The starting design was a 68-residue minibinder modelled against a HIT domain-containing protein from Cryobacterium.

Target: MCHRVVTTLVVPKQHVKYLWDLHPDMAACLGVGLQRVARRLEDRLQPDGLTLFQSNRSAGWQTVFHAHFHLVPRSESDELVPSWTKRDGDYED

Starting design: MTRLEKLFEAFRRNPTLPDAERLLAEFLDQDEDESGAPFVVLTSEGGIWLIDDDGELRPIDFFNFETE

The binder's first strand paired with a target strand, V40 and L42 making backbone hydrogen bonds to target V11 and L9. On one side, the binder's second helix lay against target L9, V11 and V64. On the other, binder F39, W49, I51 and L57 met the target helix spanning M26 to R40. Binder D31 and D33 formed salt bridges with target K13. All structures and binding outcomes here were computed from models, not measured.

The first candidate, E21D with L42R, came out behind the starting design in the prediction. Binder E21 had hydrogen-bonded to target T63, H68 and H70, whereas the shorter aspartate only rested on V64. R42 kept the backbone bond to target L9 but lost the leucine's packing there, and the pose shifted. Shorter polar reach and a charge beside a hydrophobic residue could both have contributed.

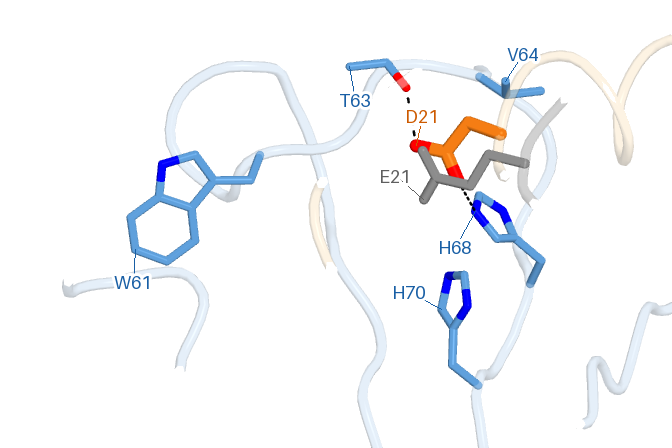
E21D near target T63, V64, H68 and H70, with the old side chain gray, the new one orange and target residues blue. Throughout, dashed lines are the polar contacts of just the one model drawn; the discussion ignores those that don't recur across predictions.

E32A with D53R came out ahead in the prediction. Neither loop position had held a steady contact, and afterwards R53 only grazed target C29. Elsewhere, binder L28 and A37 engaged target K13 and binder V41 reached target V37, while E21 lost hydrogen bonds to target T63 and H68. Any benefit was probably indirect, perhaps from easing the binder's negative charge. This design became the baseline.

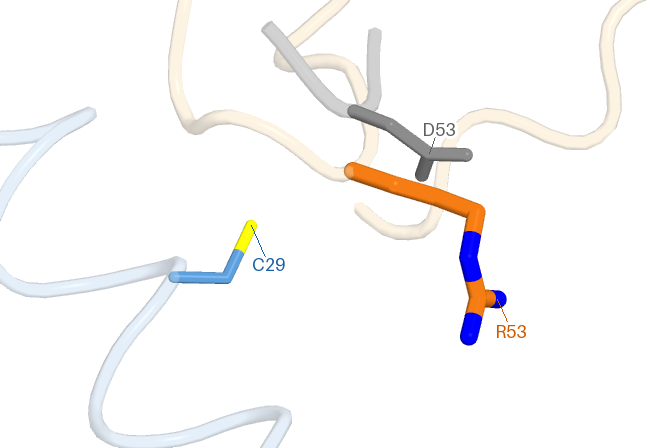
D53R beside target C29.

The prediction put F11S with P15S behind the baseline. Binder F11 had brushed target T7 and P15 had rested against it, but neither serine kept a steady contact. Binder L42 gained packing on target L9, which apparently did not make up for the lost nonpolar surface or loop stiffness.

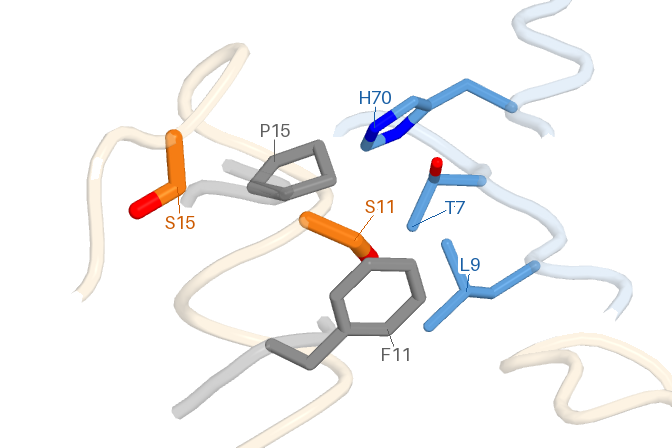
F11S and P15S near target T7, L9 and H70, with the old binder laid onto the new pose.

F27Y with G36K finished about level in the prediction. Tyrosine skimmed target K13 as phenylalanine had, and K36 lost the glycine's faint touch there. Nearby, the salt bridge to K13 passed from binder D33 to D31, suggesting that the loop had traded comparable contacts. The baseline stayed.

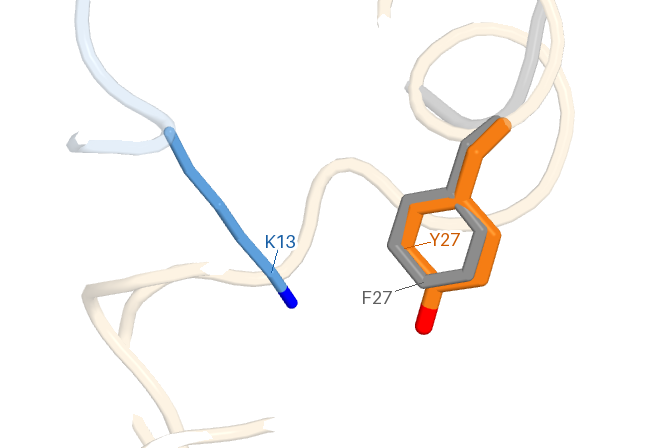
F27Y beside target K13.

G36Q with V41L fell far behind in the prediction. No reliable pose emerged, so the new contacts could not be read. Binder V41 had sat on the pairing strand against target V10 and V37, where a longer leucine may have been crowded. The loop glutamine could not be excluded as a cause.

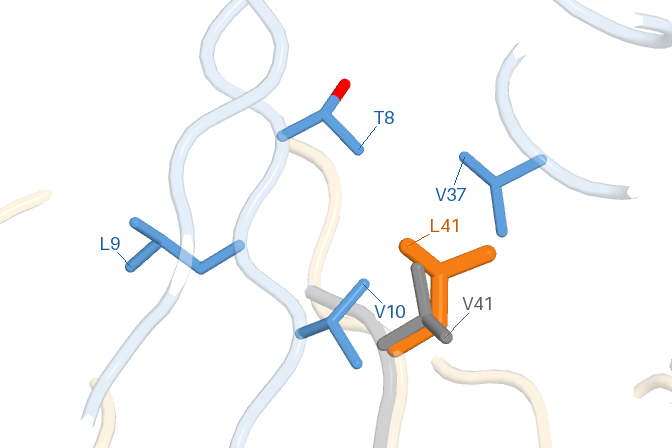
V41L among target T8, L9, V10 and V37.

With A25M and G47R, the candidate moved ahead in the prediction. A25, on the binder's second helix, had made no steady contact, but methionine reached target V64 and H66. R47 stayed clear of the target, like the glycine before it. Binder E21 regained its bond to target H68, while T43 and S44 lost their bonds to target T8 and T7. The added nonpolar contact was the likeliest benefit, though it was not tested alone. Both substitutions entered the baseline.

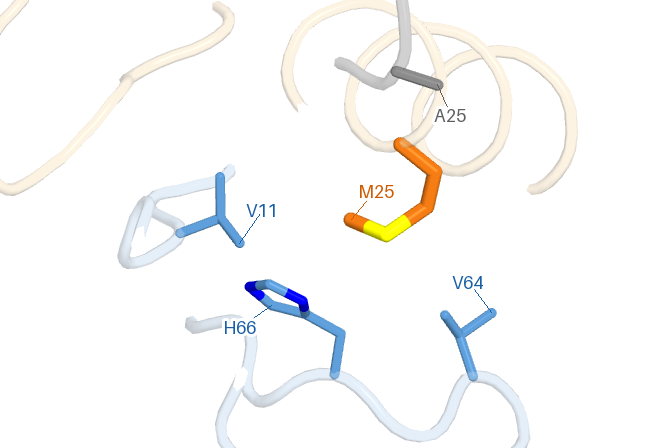
A25M near target V11, V64 and H66.

G36P with S44P also came out ahead in the prediction. At the end of the binder's pairing strand, S44 had touched only target V6, whereas proline lay against V6, T7 and T8. P36 grazed target K13 much as glycine had. Proline restricts the backbone, so stiffer loops may have helped alongside the broader packing. Both prolines were carried forward.

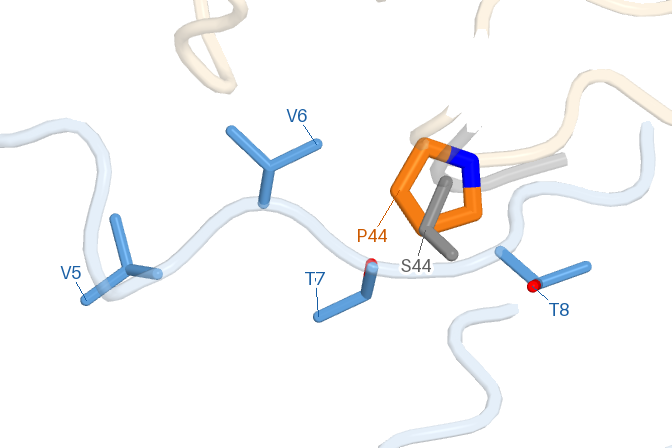
S44P beside target V5, V6, T7 and T8.

S35D with I51M landed far behind in the prediction. Binder D35 kept the backbone bond to target K13, and M51 sat on target G33 as isoleucine had. These direct contacts did not explain the drop, although binder D33, F39 and P44 lost packing on target K13, L22 and T8, respectively.

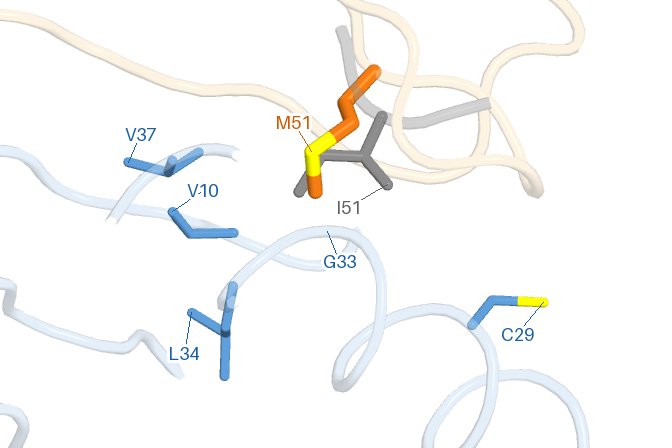
I51M near target V10, C29, G33, L34 and V37.

E21A with R53N trailed the baseline in the prediction. Alanine still touched target V64 but could not make the glutamate's hydrogen bond to H68. N53, like arginine, only brushed target C29. The missing bond was a plausible cause, consistent with the earlier E21D candidate, though both carried a second substitution.

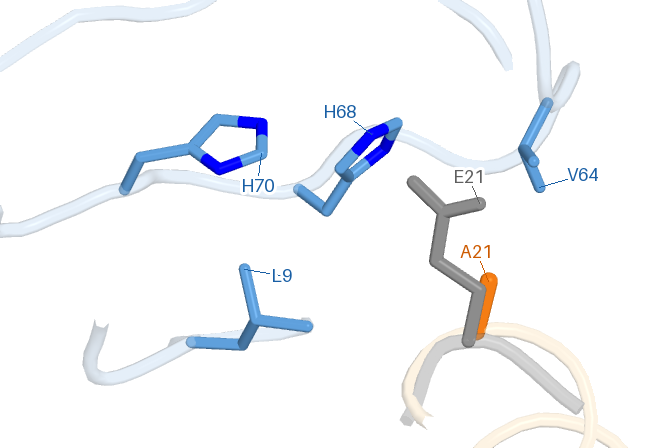
E21A near target L9, V64, H68 and H70.

For P36Q with P44V, the prediction placed the candidate far behind. Valine kept the contact with target V6 but lost T7 and T8, and Q36 had no steady partner. Binder D33 and S35 also lost their bonds to target K13. This fitted the idea that the prolines held their loops in useful shapes, without showing which mattered more.

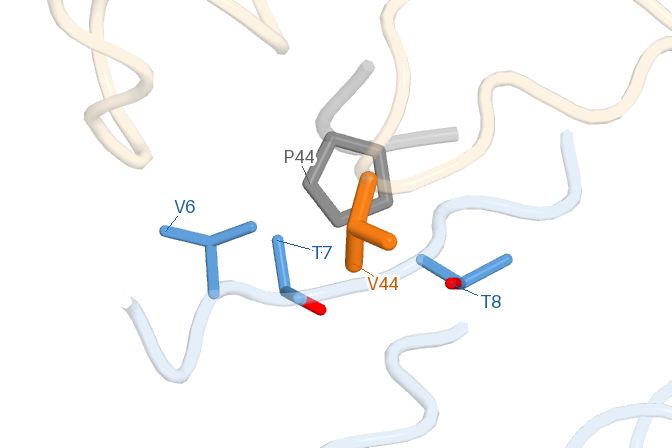
P44V beside target V6, T7 and T8.

F39Y with V40M, both on the pairing strand, ended far behind in the prediction. Binder F39 had nestled among target V11, P12, L22, M26, C29 and L30. Tyrosine kept most of these, exchanged L22 for V10 and hydrogen-bonded to the M26 backbone. M40 retained the backbone bond to target V11 but lost the valine's packing on K13. A hydroxyl may have suited this hydrophobic pocket poorly, and methionine favors strands less than valine does.

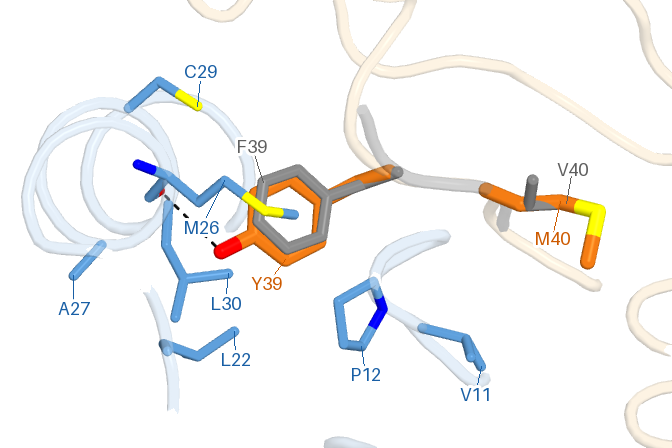
F39Y and V40M near target V11, P12, L22, M26, C29 and L30.

The candidate carrying L24K and M25P came out far behind in the prediction. Binder L24 had covered target L9 and V11, and M25 had leaned on H66; neither replacement made a steady contact. Binder L17 and E21 lost contacts too. A charge facing hydrophobic residues and a proline within the helix probably disturbed this whole side of the interface.

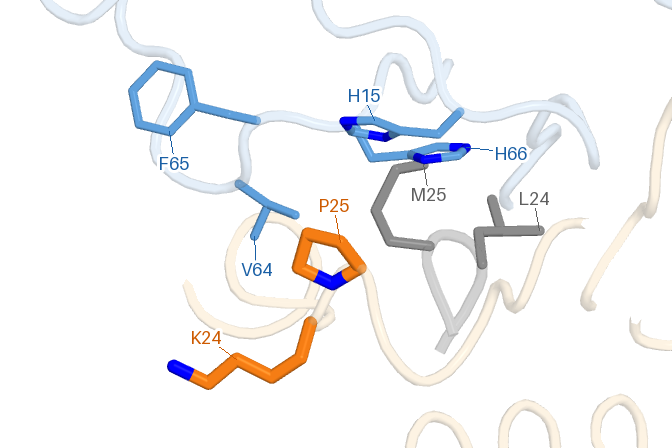
L24K and M25P near target H15, V64, F65 and H66, with the old binder laid onto the new pose.

P15I with D54N dropped far behind in the prediction. Binder P15 had rested on target V6, but in a shifted pose isoleucine only skimmed T63 and V64. Position 54 grazed target V32 both before and after. Binder L17 left target L9 and H70, and E21 lost its bond to H68. As with P15S, removing proline may have loosened the loop leading into the second helix.

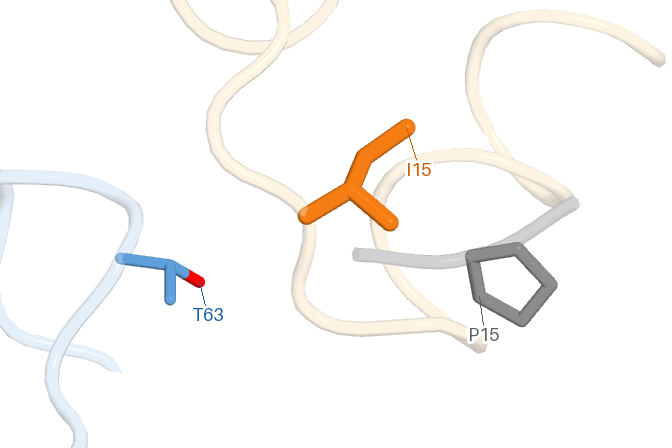
P15I near target T63, with the old binder laid onto the new pose.

P44W with W49Y came out behind in the prediction. W44 traded the proline's packing on target T7 and T8 for L41, R44 and L45, kept V6 and made a backbone bond to T7. Y49 lay on target R40 as tryptophan had and added a hydrogen bond. The new contacts did not account for the result; losing the proline's rigidity or the larger ring at 49 may have outweighed them.

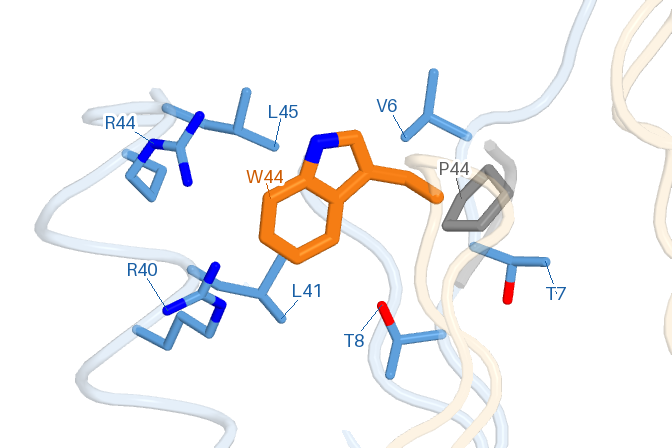
P44W near target V6, T7, T8, R40, L41, R44 and L45.

Pairing W49Y with I51M left the candidate far behind in the prediction. This time tyrosine lost steady contact with target R40, while M51 stayed on G33. Binder G55 lost its backbone bond to target R36, and F39 again lost target L22, as in the other I51M candidate. A flexible methionine may have seated this strand on the target helix less well than isoleucine, although neither substitution was isolated.

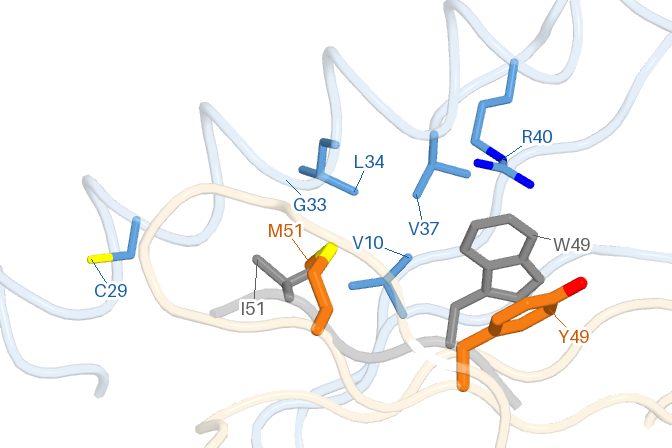
W49Y and I51M near target V10, C29, G33, V37 and R40.

The prediction placed N14S with L28W far behind. Binder position 14 had no steady contact either way. L28 had touched target K13 and H66, and tryptophan added V11, P12 and H15, but binder L17 came off target L9. The bulky ring may have levered the second helix out of place.

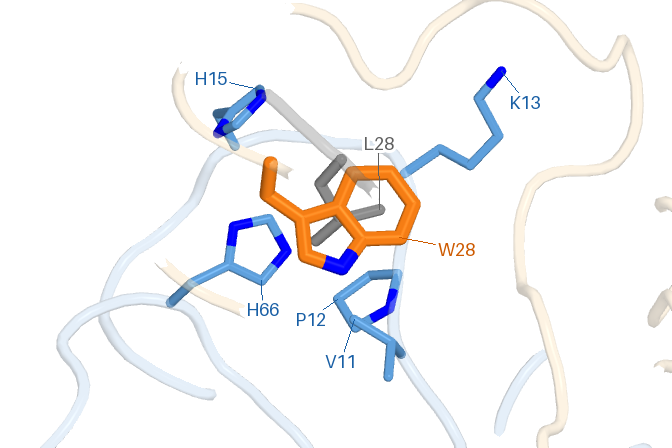
L28W among target V11, P12, K13, H15 and H66, with the old binder laid onto the new pose.

I51Q with D52S finished far behind in the prediction. Glutamine gave up the isoleucine's seat on target G33 and only brushed C29, V32 and R36, while S52 lost a faint touch on C29. Across the interface, binder L17, M25 and L28 also lost packing. Glycine leaves a shallow hollow in the target helix, which a compact hydrophobic side chain probably filled better.

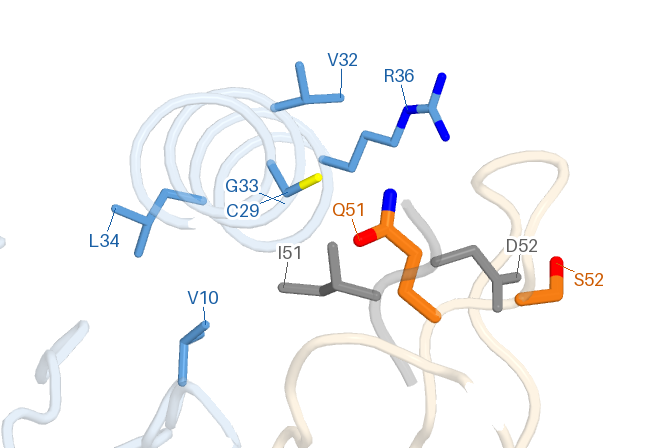
I51Q and D52S near target C29, V32, G33 and R36.

The best design overall carried A25M, E32A, G36P, S44P, G47R and D53R. It came out far ahead of the start in the prediction, with a confidently modelled interface.

Final design: MTRLEKLFEAFRRNPTLPDAERLLMEFLDQDADESPAPFVVLTPEGRIWLIDRDGELRPIDFFNFETE

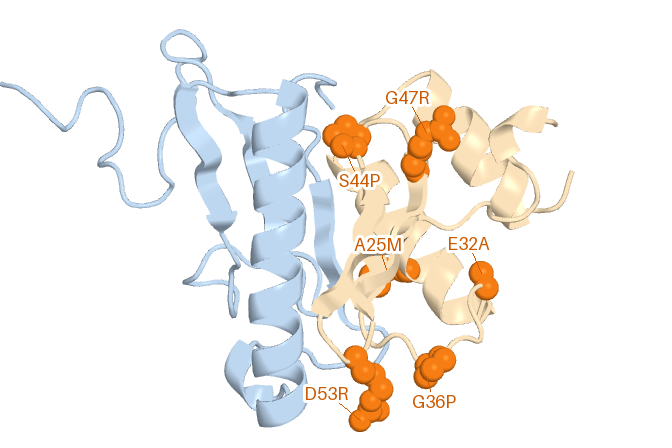
The final complex, with the target pale blue, the binder pale orange and side chains that differ from the start as orange spheres.

Taken together, the predictions favored a binder strand paired with target L9 to K13 and flanked by snug hydrophobic packing. On that strand, they favored phenylalanine at 39 for the pocket around target M26 and L30, valines at 40 and 41, and leucine at 42. On the binder's second helix, L17 and L24 covered target L9, M25 and L28 met target H66, and E21 was long enough to bond with target H68. Against the target helix, the preferred set was binder I51 on G33, W49 on R40 and L57 on R36 and V37. Binder D33, E56 and loop backbone groups supplied polar partners for target K13 and R36, and prolines were favored at binder positions 15, 36 and 44.

Because substitutions came in pairs, these preferences remained inferences. The predictions argued against charged or polar groups at the hydrophobic sites, proline inside the second helix, a shorter side chain at 21, and extra bulk at 28 or 41, even where a larger residue touched more of the target.